Mutating a nanobody against an S24 family peptidase from Pantoea dispersa

The starting design is a 120-residue nanobody (VHH) that sits across several strands and adjoining loops of its target, an S24 family peptidase from Pantoea dispersa. It makes contact through all three of its variable loops, CDR1, CDR2 and CDR3, and through part of its framework. All structures and binding effects described here are computed predictions, and none has been measured.

Target sequence: MAKGKLMGFPSPAQDYVERQISLDELCITRPSATYFMRSDSHYPAVGILKNSLLVVDSSVRPVNGSLVIASHEGQLFICRLKLSPVASLISLEDCRVLSRFDDGQADEIFGVITYIVSNTAGI

Starting nanobody sequence: QVQLQESGGGLVQPGGSLRLSCAASGLTSPPLLMSWYRQAPGKERELVATTIAGTGSNQYADSVKGRFTISRDNAKNTVSLQMNSLKPEDTAVYYCNLGGFEGFRLGSYWGQGTQVTVSS

Structure prediction before any mutation:
């Protein structure tokens, strides 16, 4: 039988049908560059609770204001990238400048935090 | 519970070699960041070498470049430090440090340390 025409009047149920949201599809653009990390501390100013899941993409180019995972002196930090007046990484742990850099210092950025998933119900 | 155990320290003459190893237990996945630090008596702890997963490169303190090599074995959750051409100033307690494991947590864990003594 030939497929019916789509111009008809779809049922009310089709008005509610949307593609199911999958967190994998939403959050993972480049799987080989995507890492999942959990915060061991609270950073409420940026919406991170202890044990929040951080989606980190090492292929995304950071921009001014990006939240990033930085490797500094053998440890990992959650930082905000500020590009002005001097390019710097601001640690969220103490809000101090972790690193200032010119073009050669960008190696400290491991990846951009693109999503934060926090469980507010299991407190 | 994650636990780290360093081994391979000891007494060695200048110019000699040692290989340090750090075995991690209690992990369900390889750590993102593995590092070696050292602390000489009366001095602050200093970074010696770091390795990071993915596309990151190994990094070394200037004082050990060309002499020390960090390596990791993700199947065994171990990190090693090959130390060649040792000098008396390399004398210290060496510590293993891991971060980003057990679901890639950002916290870090420290071993108890292993003594390296380079006697002149």
């Amino acid at each position: 039988m030939a497929k019916g025409k789509l111009m008809g009047f779809p049922s009310p149920a089709q008005d509610y049908v949307e593609r199911q949201i999958s967190l994998d599809e939403l959050c993972i653009t480049r799987p080989s560059a995507t890492y999942f990390m959990r915060s061991d501390s609270h950073y409420p100013a940026v919406g991170i609770l202890k044990n929040s899941l951080l989606v980190v993409d090492s292929s995304v180019r950071p921009v001014n204001g990006s939240l990033v995972i930085a490797s500094h002196e053998g440890q990992l930090f959650i930082c905000r990238l500020k590009l002005s007046p001097v390019a710097s990484l601001i640690s969220l742990e103490d809000c101090r400048v972790l690193s200032r850099f010119d073009d050669g210092q960008a190696d400290e950025i491991f990846g951009v935090i693109t999503y934060i998933v926090s469980n507010t119900a299991g407190i | 519970q994650v636990q780290l155990q360093e081994s391979g320290g000891g007494l060695v003459q200048p110019g000699g070699s040692l290989r340090l190893s750090c075995a991690a237990s209690g992990l369900t996945s390889p750590p993102l960041l593995m590092s070696w630090y050292r602390q000489a008596p009366g001095k602050e702890r200093e970074l010696v070498a770091t390795t990071i997963a993915g596309t990151g490169s190994n990094q070394y303190a200037d004082s050990v470049k060309g002499r020390f090599t960090i390596s990791r074995d993700n199947a065994k959750n171990t990190v090693s430090l090959q130390m060649n051409s040792l000098k008396p100033e390399d004398t210290a307690v060496y510590y293993c440090n891991l971060g980003g494991f057990e679901g890639f947590r950002l916290g870090s864990y420290w071993g108890q340390g292993t003594q390296v003594t380079v006697s002149s």

Residues are numbered sequentially along each chain, without an antibody numbering scheme. In the binder's CDR1, L32 rests against the target's hydrophobic M37, L76 and F110, while L33 lies along target G74, Q75 and L76. The target loop at E73 and G74 is held through its backbone by hydrogen bonds from binder S35 and Y37, with binder L47 packed alongside. In CDR2, I52 meets target F110. In CDR3, F104 leans on target M37 and pairs backbones with target R38, R105 hydrogen-bonds to target N51, and L106 covers target L76 and I78.

Each candidate is made from, and compared with, the best design so far, called the parent.

1. Is L33D likely to reinforce the interaction with the target? No, it is predicted to undermine it severely. The parent's leucine in CDR1 lies against target G74, Q75 and L76, whereas the aspartate variant cannot be placed reliably on the target. Aspartate is shorter and charged, so it probably gives up nonpolar contact and pays to shed water beside residues that offer no positive charge in return.

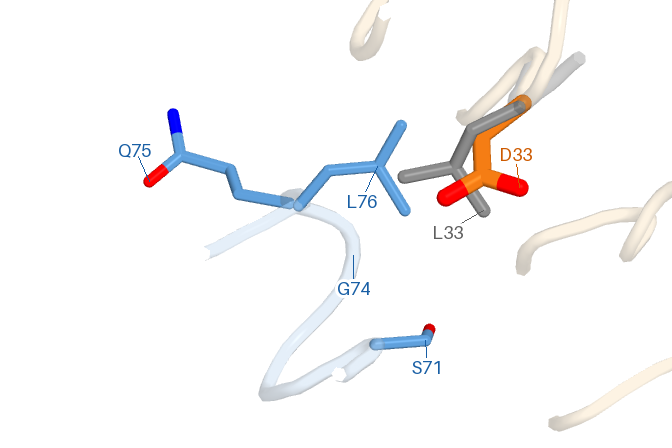
L33D overlaid on the parent's pose, with the old side chain in gray, the new one in orange and target S71, G74, Q75 and L76 in blue. Each close-up shows one of several predicted models, with close polar atoms joined by dashes; the text goes by what most predictions agree on, which may be fewer bonds.

2. Would swapping the parent for the L33F variant improve our hit against the target? No, the prediction is a setback. Phenylalanine keeps the position hydrophobic, yet the leucine's fit along target G74, Q75 and L76 gives way to an uncertain binding arrangement. The penalty is smaller than with aspartate, which suggests that nonpolar character helps here but that a broad, rigid ring is a poor substitute for leucine's shape.

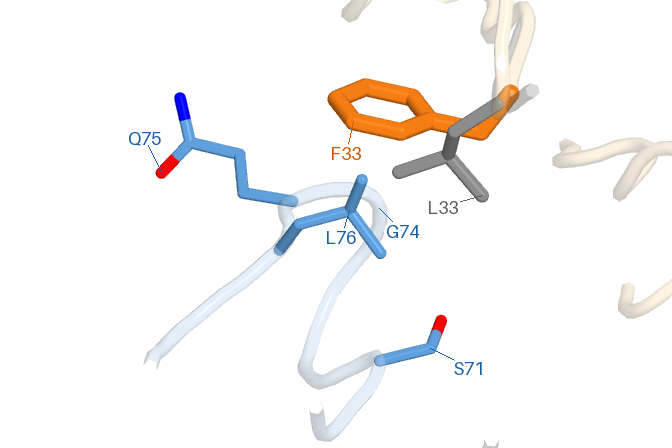
L33F superimposed on the parent's pose beside target S71, G74, Q75 and L76.

3. Does combining S35L and I52D sacrifice binding strength? Yes, a great deal of predicted strength is lost. In the parent, S35 hydrogen-bonds to the backbone of target G74 and I52 touches target F110; the candidate has no dependable placement. Leucine cannot make serine's side-chain hydrogen bond, and aspartate would bring a charge up to an aromatic ring. Either could be harmful, and their shares cannot be separated.

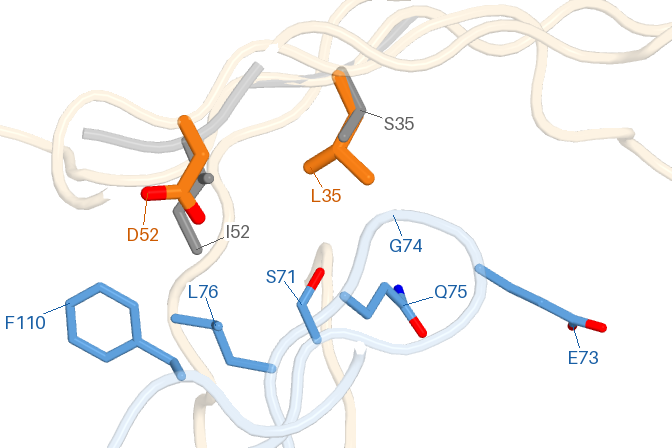
S35L and I52D laid onto the parent's pose, near target S71, E73, G74 and F110.

4. Is the interaction likely to be reinforced by L32Q? No, it is expected to be badly undermined. Binder L32 sits against the hydrophobic group of target M37, L76 and F110, and with glutamine there the model settles on no convincing complex. Although the two side chains are of roughly similar size, glutamine's amide needs hydrogen-bond partners that this greasy patch probably cannot supply.

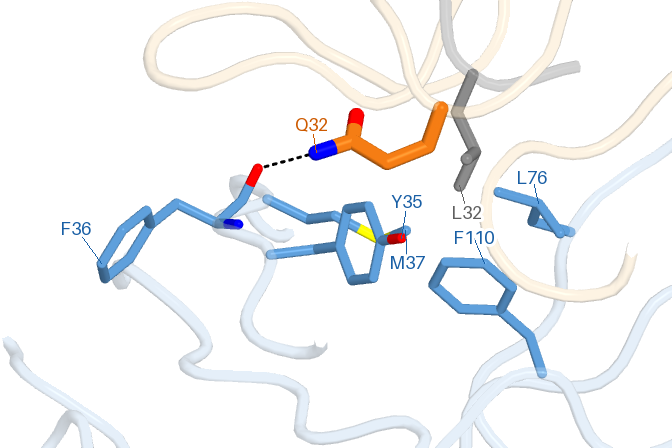
L32Q among target Y35, F36, M37, L76 and F110.

5. Would trading the parent for the L32K variant give a better hit? No, it is a large computed setback. The leucine that rests on target M37, L76 and F110 is again removed, and again the nanobody's position becomes uncertain. Lysine has a long hydrocarbon stem but ends in a charge. Together with the glutamine result, this suggests that the patch disfavors a polar tip, whether charged or neutral.

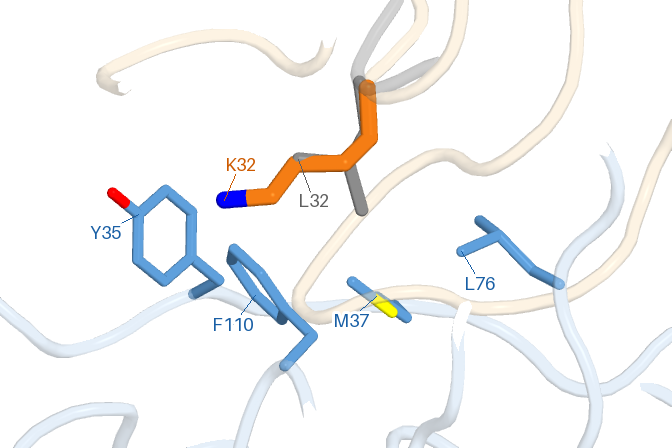
L32K overlaid on the parent's pose, with target Y35, M37, L76 and F110.

6. Do F104V and L106E together give up binding strength? Yes, modelled strength falls. In the parent's CDR3, F104 contacts target M37 and bonds backbone to backbone with target R38, while L106 covers target L76 and I78. The candidate yields no trustworthy pose from which to read new contacts. Valine offers less surface than phenylalanine, and glutamate puts a charge at a hydrophobic site, so both are plausible causes.

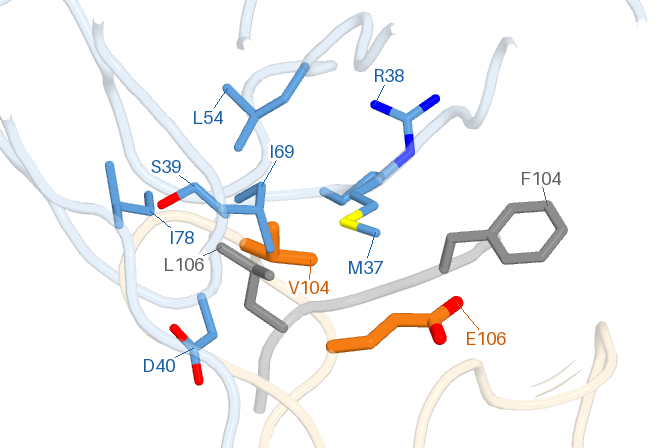
F104V and L106E placed on the parent's pose, near target M37, R38, I69 and I78.

7. Is G107A likely to strengthen the hold on the target? Yes, the hold is predicted to be reinforced. The CDR3 glycine only grazes target D40, and the alanine makes no lasting contact of its own. The gains appear elsewhere: binder L33 reaches target S71, binder Y37 hydrogen-bonds to target Q75, and binder S57 hydrogen-bonds to target E108. Alanine allows fewer backbone shapes than glycine, so it may steady the loop and help the whole nanobody settle. G107A is carried forward.

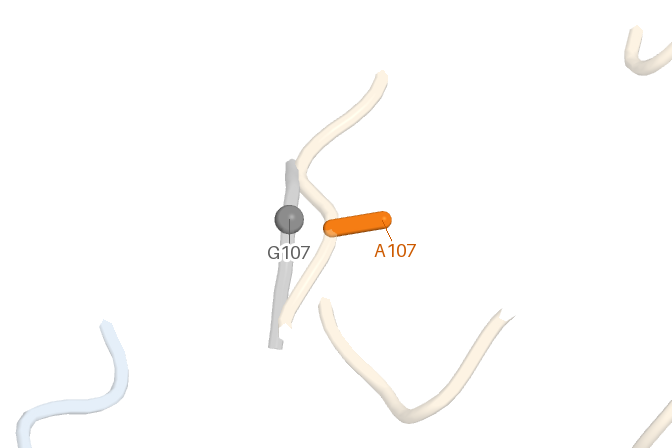
G107A with the earlier binder laid onto the new pose, and no target residue near enough to draw.

8. Would replacing the parent with the I52Y variant improve our hit? Yes, an improvement is predicted. In this parent, I52 of CDR2 only brushes target S71, E108 and F110. Tyrosine packs against S71 and E108 and forms hydrogen bonds with S71 and the backbone of target A106. Binder T55 also comes to rest on E108, although binder L33 loses its packing with target S71 and Q75. A long ring tipped with a hydroxyl seems well suited to this more polar edge of the site. The parent now carries G107A and I52Y.

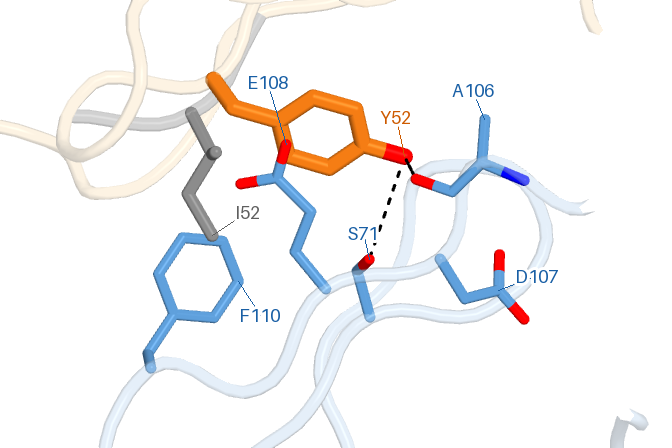
I52Y with target S71, A106, D107, E108 and F110.

9. Does pairing G99V with L106I cost binding strength? Yes, the computed cost is large. Within CDR3, valine 99 presses on target L76, which the glycine hardly reached. L106 had spanned target M37, I69, L76 and F77, but isoleucine keeps only M37 and L76. Farther away, binder Y37 and Y52 lose their hydrogen bonds to the backbones of target G74 and A106, respectively, and binder T55 no longer packs against target E108. Added bulk at 99 or altered branching at 106 may shift the nanobody, but neither is tested alone.

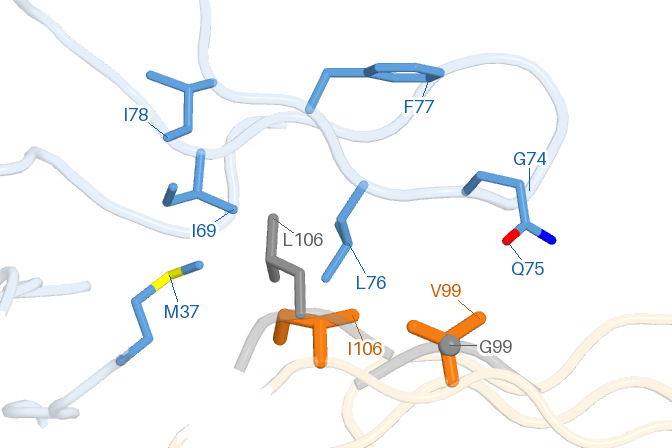
G99V and L106I beside target M37, I69, L76 and F77.

10. Are L32S and L106Y together likely to reinforce the interaction? No, they are predicted to weaken it greatly. The parent's L32 contacts target L76 and F110, and its L106 contacts target M37, I69, L76 and F77. With both replaced, no reliable complex emerges. Serine may leave a gap at one hydrophobic contact while tyrosine crowds the other, though the result cannot be assigned to either.

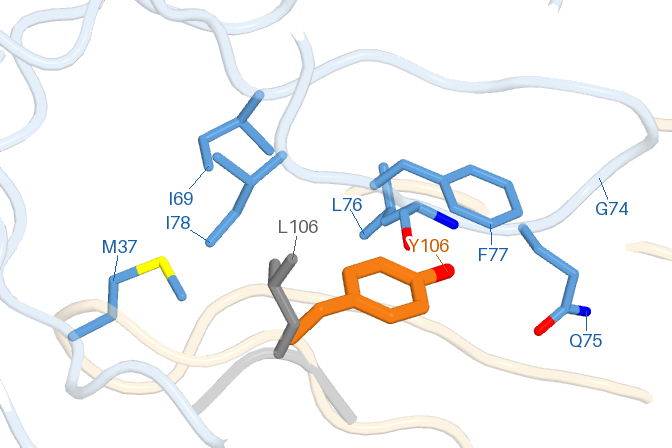
L106Y superimposed on the parent's pose, with target M37, I69, L76 and F77.

11. Would a candidate with L106I and S108N make a better hit than the parent? No, it is a major setback in the model. Isoleucine again holds target M37 and L76 while letting go of I69 and F77. Binder S108 had hydrogen-bonded to target Q75, but asparagine merely rests against it, and binder Y37 and N97 lose their bonds to Q75 too. Both hydrophobic packing and a polar network are thinned, and either could account for the decline.

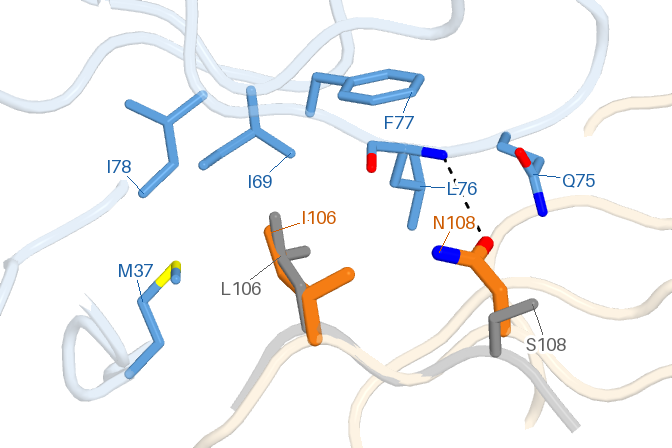
L106I and S108N near target M37, I69, Q75, L76 and F77.

12. Does F101Y sacrifice binding strength? No, predicted strength is roughly preserved. F101 in CDR3 lies against target Y35 and M37. Tyrosine keeps both and adds target I69, while binder Y37 loses its hydrogen bond to the backbone of target G74. The shared aromatic ring appears to do the work, as the added hydroxyl shows no hydrogen bond to the target. The parent is retained.

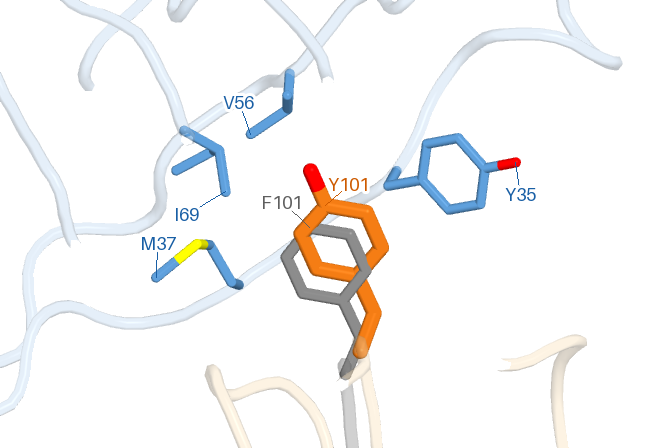
F101Y with target Y35, M37, V56 and I69.

13. Is S108N on its own likely to reinforce the interaction? No, it is expected to undermine it sharply. Asparagine exchanges serine's hydrogen bond to target Q75 for packing against that residue and a bond to the backbone of target L76. Binder L33 gains contact with target S71, and binder S35 bonds to the backbone of target G74. However, binder Y37 loses its bonds to G74 and Q75, and binder N97 also releases Q75. The small serine probably allows a network around Q75 that the new contacts cannot replace.

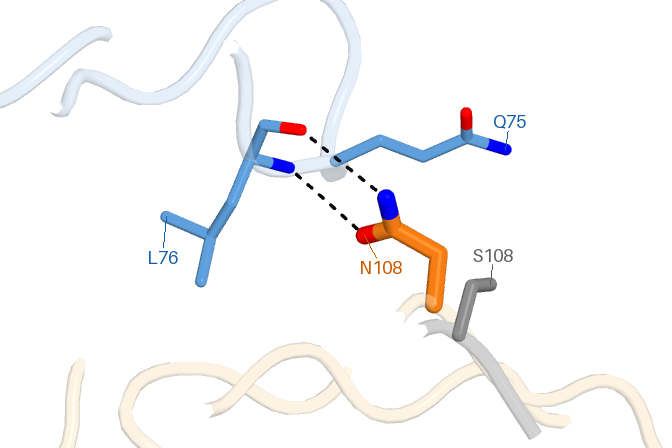
S108N next to target Q75 and L76.

14. Would exchanging the parent for a variant with A53V and T55S improve our hit? Yes, it is a computed improvement. Both mutations lie in CDR2. Position 53 has no persistent target contact as either alanine or valine, and serine 55 keeps threonine's hydrogen bond to target E108 while dropping its packing there. These contacts do not explain the gain, and neither mutation can be credited alone. Both join G107A and I52Y in the parent.

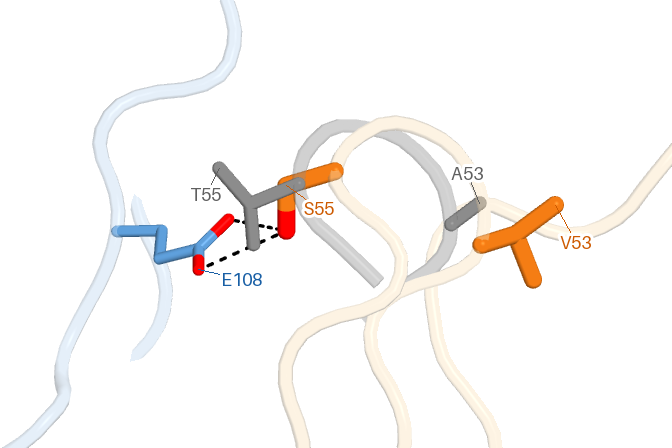
A53V and T55S, shown with target E108.

15. Is binding strength sacrificed when F101Y and S108N are combined? Yes, strength is predicted to drop. Position 101 contacts target Y35, M37 and I69 with either ring. At 108, serine's hydrogen bond to target Q75 disappears, and asparagine only skims target G74, Q75 and L76. S108N is the likelier cause, since on the previous parent it is harmful alone whereas F101Y makes little difference.

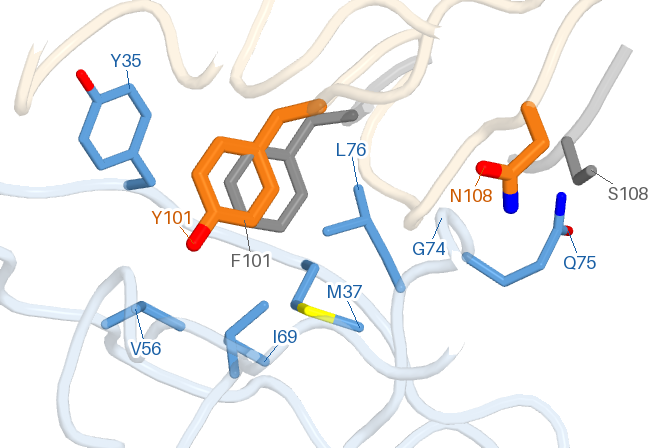
F101Y and S108N with target Y35, M37, I69, G74, Q75 and L76.

16. Is the interaction likely to be reinforced by S29F? No, the model leaves it much as it is. This CDR1 position makes no sustained target contact with either side chain. In CDR3, F104 gains packing against target M37 and L53, while F101 loses M37 and R105 loses its salt bridge to target D40 and its hydrogen bond to target N51. These indirect gains and losses may roughly cancel, and the mutation is not kept.

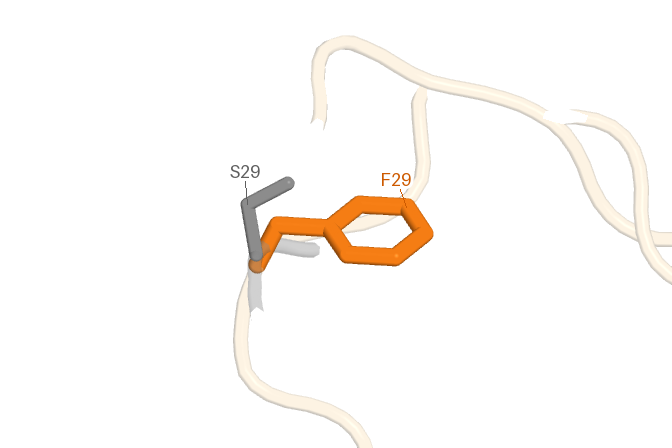
S29F, with no target residue close enough to be shown.

17. Would swapping the present parent for its F101Y variant improve our hit? No, it is predicted to be a lateral change. Phenylalanine touches target Y35, M37 and I69, and tyrosine here retains Y35 and M37. The same mutation gains I69 in candidate 12 with equally little effect, so that particular contact seems to matter little. The parent stays.

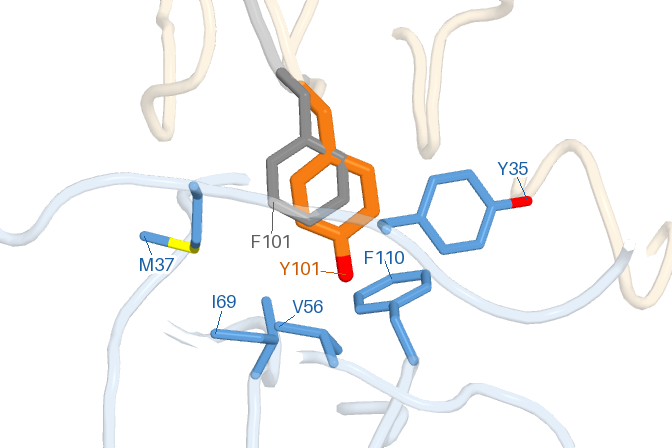
F101Y among target Y35, M37, V56, I69 and F110.

The best design overall is candidate 14, which carries I52Y, A53V, T55S and G107A. It is predicted to bind far better than the starting design, although confidence in its modelled interface is only moderate.

Final nanobody sequence: QVQLQESGGGLVQPGGSLRLSCAASGLTSPPLLMSWYRQAPGKERELVATTYVGSGSNQYADSVKGRFTISRDNAKNTVSLQMNSLKPEDTAVYYCNLGGFEGFRLASYWGQGTQVTVSS

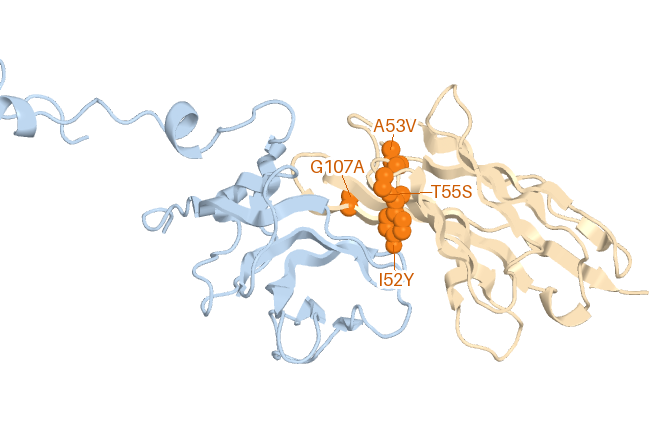
The whole final complex, with the target in pale blue, the binder in pale orange and the side chains of I52Y, A53V, T55S and G107A as orange spheres.

Against this target, the predictions favor a well-fitted hydrophobic center bordered by hydrogen bonds. Binder L32, L33 and L106 surround target L76 and extend to target M37, I69, F77 and F110. Leucine fares best at all three positions, though the evidence at 106 comes only from paired mutations. Beside them, either phenylalanine or tyrosine at binder position 101 serves to cover target Y35 and M37.

At the border, the predictions favor serine at binder position 108, joining binder Y37 and N97 around target Q75. They also favor tyrosine at 52 to reach target S71 and A106, with binder S55 and S57 bonding to target E108. On the other flank, binder F104 pairs backbones with target R38, and binder R105 engages target D40 and N51, though neither is mutated alone. Alanine is preferred to glycine at 107 even without a steady contact.

The changes the predictions disfavor are polar or charged side chains at binder position 32, aspartate or a bulky ring at 33, and asparagine at 108. The S35L and I52D pair is also best avoided, as is every tested pair that replaces L106.